# Side-chain substitutions in a minibinder against a BetR domain protein

The target is a BetR domain protein from Negativicutes, and the sequence used here may be a single domain of it.

Target sequence: MFNKHKFKASIIAAGMNMEDVANFLGLNTSTLYRKINGSSDFTRIEIKKIQDLLNLDMCKIGEIFFT

Starting design, an 81-residue minibinder: SLYISAKELKRRIKSSIKNKIKTTKVDTKDLKKLLAEIEKTKDDDAKKIRRILARLVLVVDRIWEEDFELKEKKEKEKQNQ

The site comprises a target helix bearing K4, H5, K8, A9, I12, A13 and A14, the loop that follows it, and a second helical surface around T29, S30 and Y33. The binder lays helix 3 across both surfaces, while its helix 1 and N-terminal loop gather around target A13. All structures and outcomes here are computed predictions, and none comes from an experiment.

## 1. L9->F

Binder L9, in helix 1, rests against target A13. Replacing it with phenylalanine is expected to hurt. The variant has no reliable predicted pose, so its contacts are unknown, though the ring may be too bulky for this spot. The starting design remains the current lead.

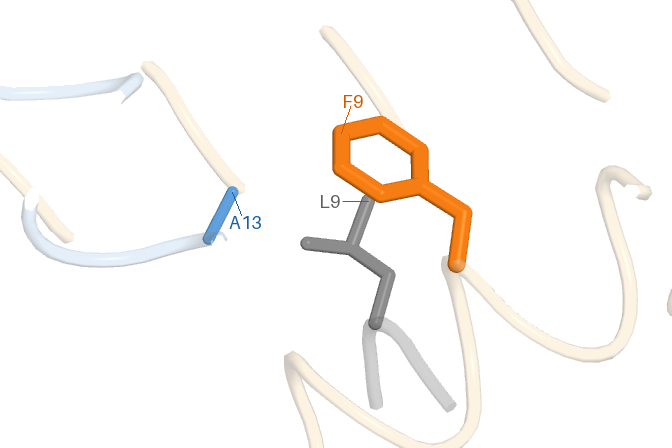
Binder L9->F beside target A13, with the old side chain in gray, the new one in orange and the target in blue. Only one of the repeated predictions is pictured each time, with dashes for its possible hydrogen bonds; the text counts only contacts that most of the models share.

## 2. L9->R

This trial exchanges the same leucine, next to target A13, for arginine. The change is expected to hurt and is dropped. Again the binder cannot be placed with confidence. Since both a ring and a charged chain fare worse, the position probably suits a moderately sized aliphatic residue.

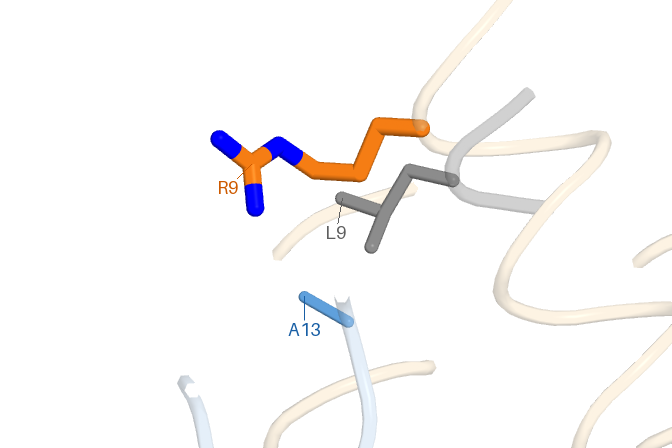
Binder L9->R beside target A13.

## 3. S16->F

Binder S16, in helix 1, only grazes target I12. Phenylalanine here is expected to help greatly, and the variant becomes the current lead. The ring lies against target I12 and N17, probably burying nonpolar surface that serine leaves exposed. The gain comes even though binder L2 loses contact with target A13, and binder E65 eases away from target Y33.

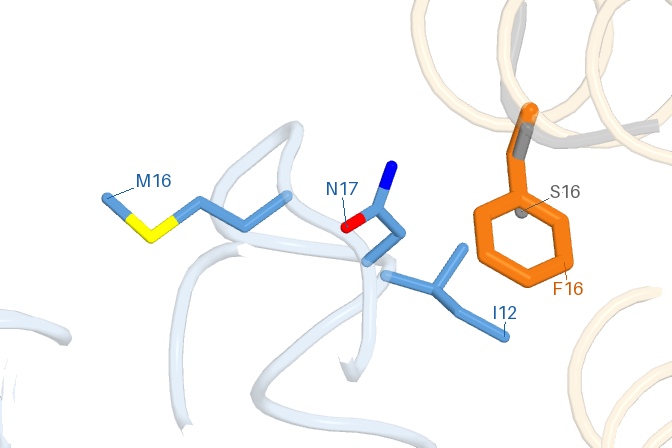
Binder S16->F with target I12, M16 and N17.

## 4. V57->Y + F68->R

In binder helix 3, V57 nestles among target H5, K8 and A9, while F68 covers target S30 and Y33. Together the substitutions are expected to hurt badly, and neither is kept. No dependable pose emerges. Tyrosine may overfill the valine's space and arginine may forfeit aromatic packing, but the effects cannot be separated.

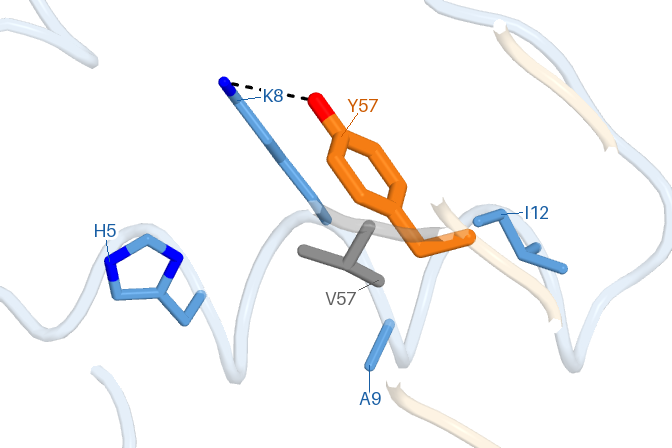
Binder V57->Y with target H5, K8, A9 and I12.

## 5. R12->N + D67->E

Binder R12, in helix 1, hydrogen-bonds to the backbone of target A13 and leans on A14 and G15. Binder D67, in helix 3, has no persistent contact with the target. This pair is expected to help substantially, and both substitutions enter the current lead.

Binder N12 keeps the backbone hydrogen bond and the contact with target G15, but not that with A14. Binder E67 makes no lasting contact either, and binder L58 leaves target H5. These contacts do not explain the gain, and neither substitution can be credited alone.

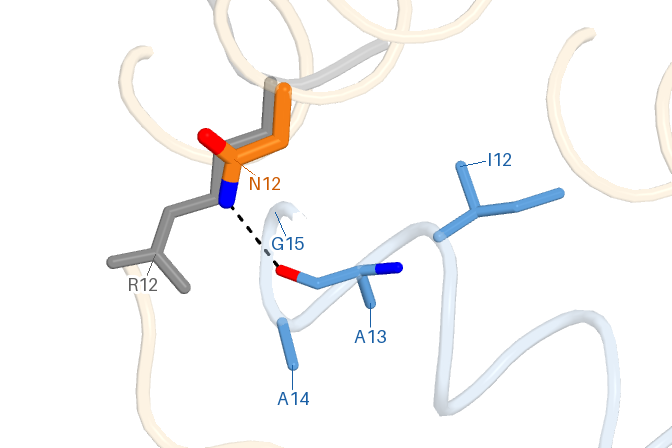
Binder R12->N with target I12, A13, A14 and G15.

## 6. F68->Q

In the current lead, binder F68 lies across target S30, Y33 and R34. Glutamine in its place is expected to hurt, so phenylalanine stays. Q68 holds no stable contact, and the interface shifts. Binder D61 loses its salt bridge to target K4, binder W64 leaves target M18, and binder K71 loses its hydrogen bond to target T29. New contacts from binder L58 and D61 to target H5 apparently do not compensate. The ring likely anchors this end of helix 3.

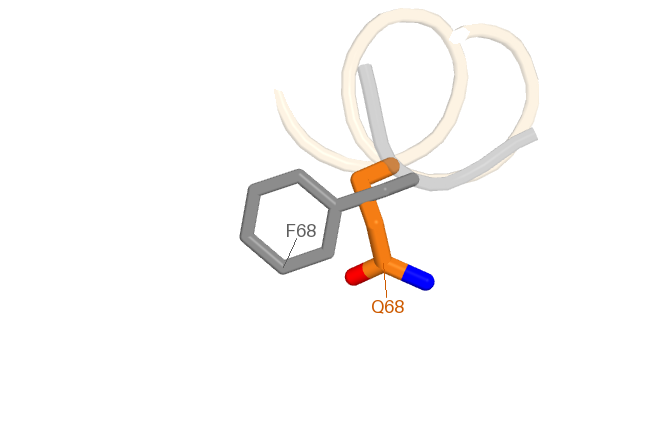
Binder F68->Q, with the old binder laid onto the new pose and no target residue near enough to be drawn.

## 7. V57->L

Binder V57, seated among target H5, K8 and A9, grows by one carbon to leucine. The substitution is expected to hurt severely and is discarded. L57 still meets target K8 and A9 but not H5, and binder L53 loses its contact with target A9. The longer side chain probably fits poorly where the helices approach closely, disturbing the neighboring turn as well.

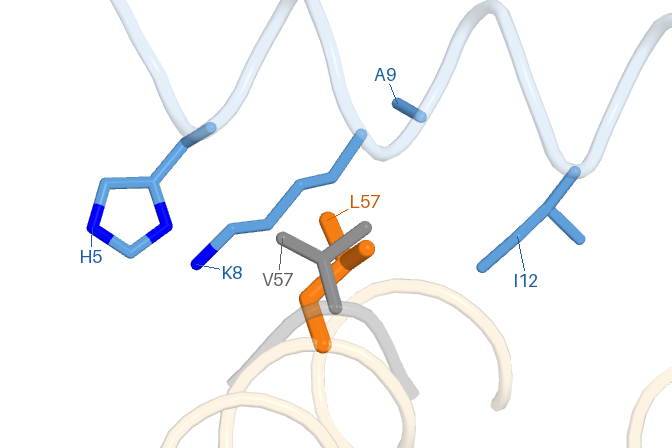
Binder V57->L with target H5, K8, A9 and I12.

## 8. I4->L + F68->T

Binder I4, in the N-terminal loop, touches target A13, and binder F68 spans target S30, Y33 and R34. Changing both is expected to hurt greatly, leaving the current lead as it is. The predicted pose is too uncertain to read. A cost from removing the ring would agree with trial 6, although the altered branching at position 4 may also contribute.

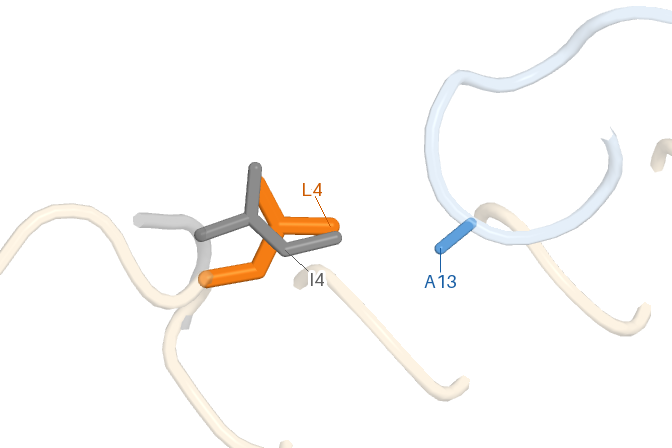
Binder I4->L beside target A13, with the variant laid onto the earlier design's pose.

## 9. N19->T + W64->F

Binder N19, in helix 1, brushes target N17, while binder W64, in helix 3, presses against target K8, M18 and Y33. The combination is expected to hurt and is not carried forward. T19 remains in marginal contact, and F64 retains only target Y33. The smaller ring's reduced reach is a plausible cause, but an effect of T19 cannot be excluded.

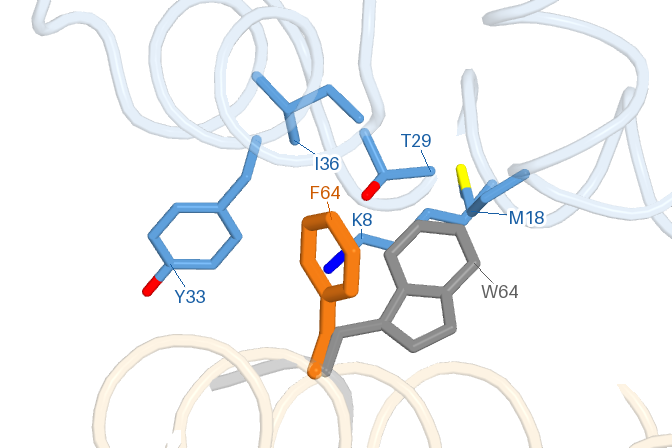
Binder W64->F with target K8, M18, T29, Y33 and I36.

## 10. L56->F + E65->Y

Within helix 3, binder L56 sits against target I12, and binder E65 makes only glancing contact with target Y33. Aromatic residues at both positions are expected to hurt considerably, and the current lead stands. The variant yields no trustworthy pose. Crowding around target I12 is one possibility, though either substitution could be responsible.

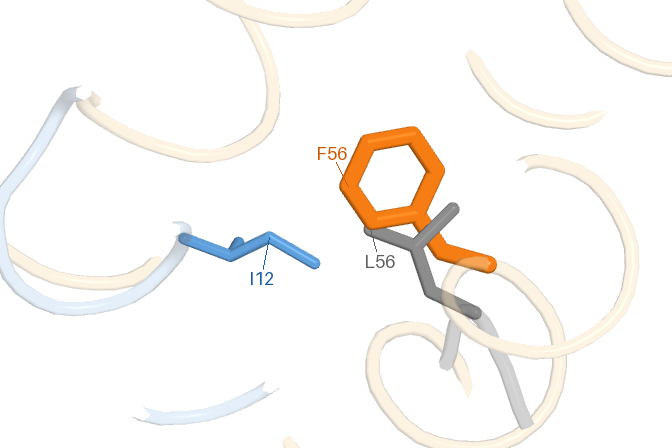
Binder L56->F beside target I12.

## 11. W64->D

Binder W64, which contacts target K8, M18 and Y33, becomes a small, acidic aspartate. This is expected to help, and D64 joins the current lead. It gives up the tryptophan's packing and forms a salt bridge with target K8, which binder D61 also engages. Pairing with the lysine's charge appears to be worth more here than covering the nearby nonpolar surface.

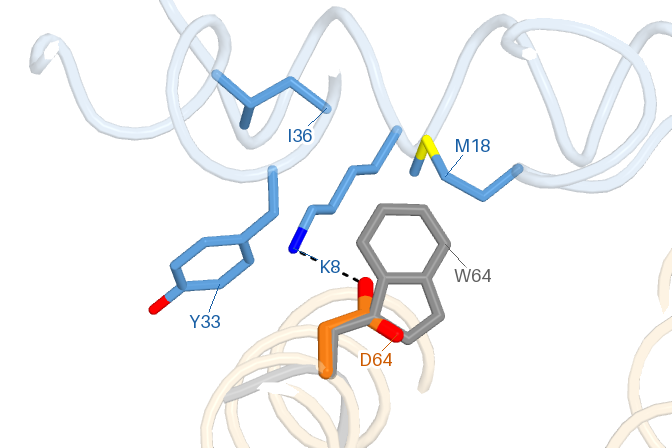
Binder W64->D with target K8, M18, Y33 and I36.

## 12. N12->R + E77->K

Binder N12 hydrogen-bonds to the backbone of target A13 and touches G15, whereas binder E77, late in helix 3, has no regular target partner. The pair is expected to make little difference and is not adopted. R12 keeps those contacts and regains target A14, while K77 remains unengaged.

Unless K77 offsets a loss, arginine and asparagine serve about equally here, perhaps because both donate the backbone hydrogen bond. That is further reason not to assign the gain in trial 5 to N12 alone.

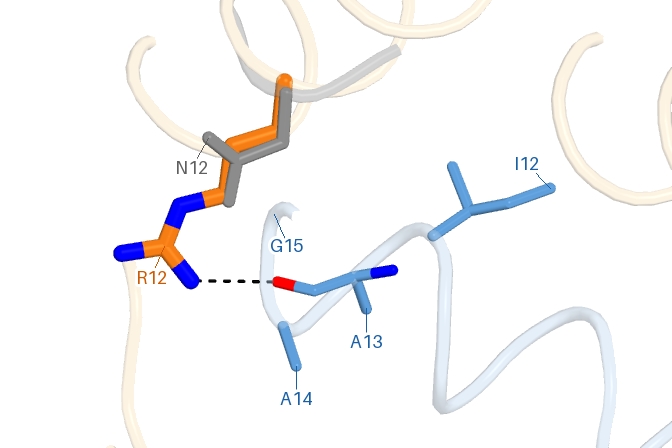
Binder N12->R with target I12, A13, A14 and G15.

## 13. F68->W

This trial enlarges the ring of binder F68, which rests on target S30, Y33 and R34. Tryptophan is expected neither to help nor to hurt, so F68 is retained. W68 covers the same residues, but binder K71 loses its hydrogen bond to target T29, and binder E72 loses a salt bridge that it makes with target R34 in the current lead. The surface seems to accept either ring, with any extra packing possibly canceled by those polar losses.

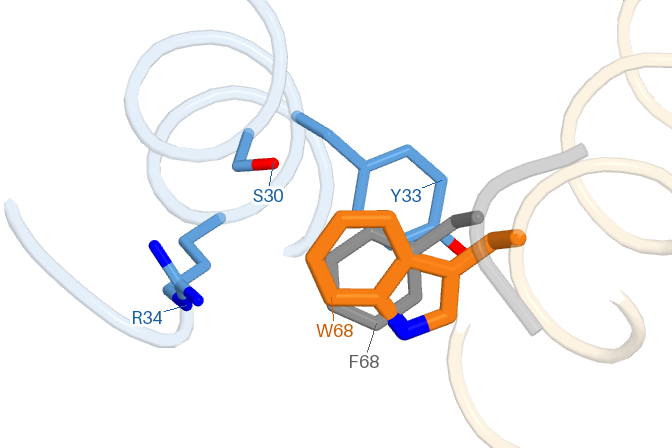
Binder F68->W with target S30, Y33 and R34.

## 14. D64->Y

Binder D64, salt-bridged to target K8, is replaced by tyrosine. The change is expected to hurt sharply, and aspartate stays. Y64 settles against target M18 and Y33, but the salt bridge disappears, as does the hydrogen bond from binder K71 to target T29. As in trial 11, aromatic packing seems a poor exchange for the charge pair.

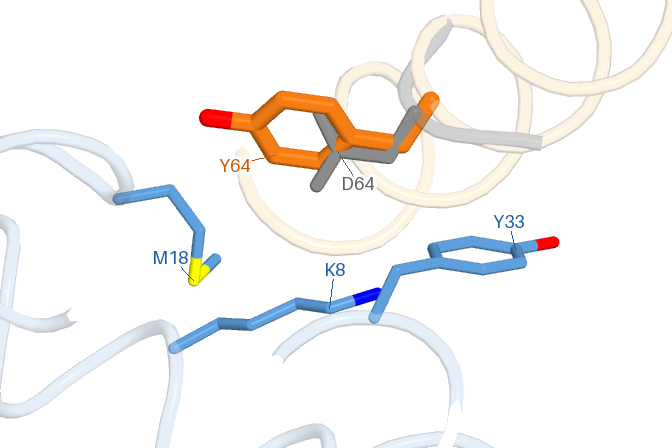
Binder D64->Y with target K8, M18 and Y33.

## 15. E65->H

Binder E65 lies at the margin of target Y33. Histidine is expected to have essentially no effect, and the current lead is unchanged. H65 does form a hydrogen bond with target Y33. At the edge of an interface, such a bond may do little more than replace one to water.

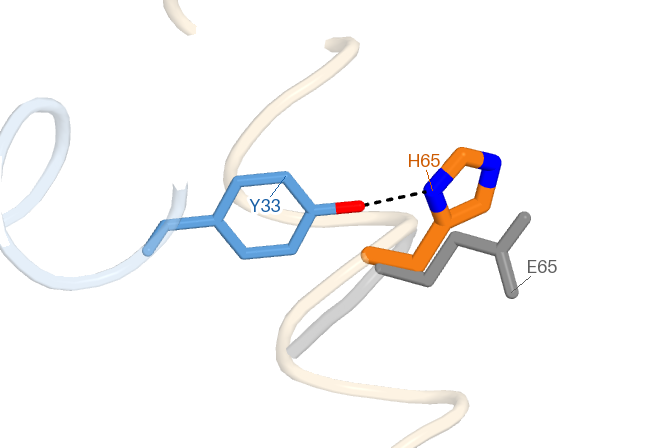
Binder E65->H beside target Y33.

## 16. I13->V + D64->Q

Binder I13, in helix 1, skims target I12, and binder D64 pairs with target K8. These substitutions are expected to hurt markedly, and both are set aside. V13 keeps the faint contact, while Q64 only grazes target K8 and Y33. Binder D61 trades its salt bridge with target K4 for a hydrogen bond to H5, binder F16 leaves target N17, and binder F68 leaves target S30. Loss of the negative charge is the likelier cause given trial 14, but V13 is not tested alone.

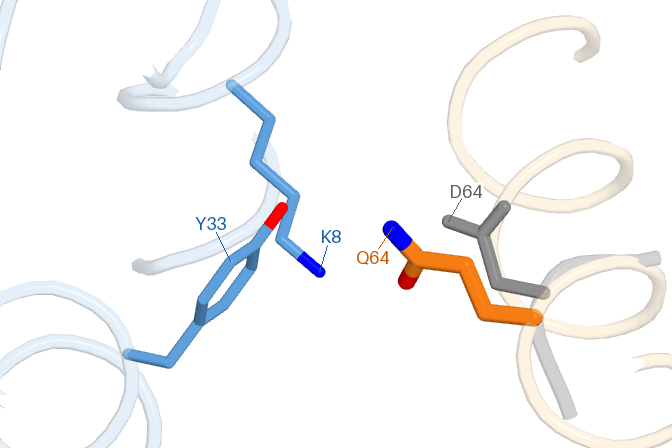
Binder D64->Q with target K8 and Y33, the old binder being laid onto the new pose.

## The resulting design

The best design overall comes from trial 11 and carries R12->N + S16->F + W64->D + D67->E. It is predicted to be far better than the start, and its interface is modelled with confidence.

Final sequence: SLYISAKELKRNIKSFIKNKIKTTKVDTKDLKKLLAEIEKTKDDDAKKIRRILARLVLVVDRIDEEEFELKEKKEKEKQNQ

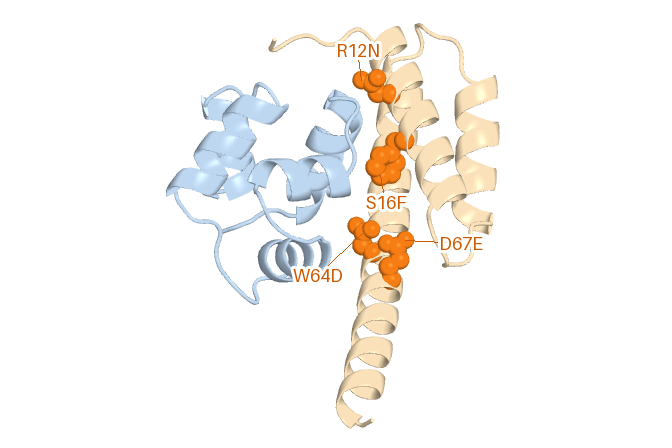
The whole final complex, with the target in pale blue, the binder in pale orange and the side chains that differ from the start as orange spheres.

## What the target wants from a binder

The predictions favor closely fitted nonpolar side chains over target A9, I12 and A13, supplied by binder I4, L9, L53, L56 and V57, with phenylalanine at binder position 16 extending the cover from target I12 to N17. Added bulk is not welcome throughout. Position 57 favors valine even over leucine, and position 9 favors leucine over phenylalanine or arginine. Substitutions at positions 4 and 56 are disfavored too, though they are tested only in pairs.

Opposite target K4 and K8, the favored design presents acidic residues, binder D61 and D64. Aspartate at position 64 outperforms the aromatic residues tried, and the variant with neutral glutamine also fares poorly. Against target S30, Y33 and R34, binder position 68 favors phenylalanine or tryptophan, and in the best design binder K71 and E72 add polar contacts nearby. At position 12, either asparagine or arginine reaches the backbone of target A13, while an added hydrogen bond from position 65 brings no predicted benefit.

The main changes to avoid, on these predictions, are enlarging binder positions 9 and 57, removing the negative charge at 64, and replacing the ring at 68 with a polar side chain.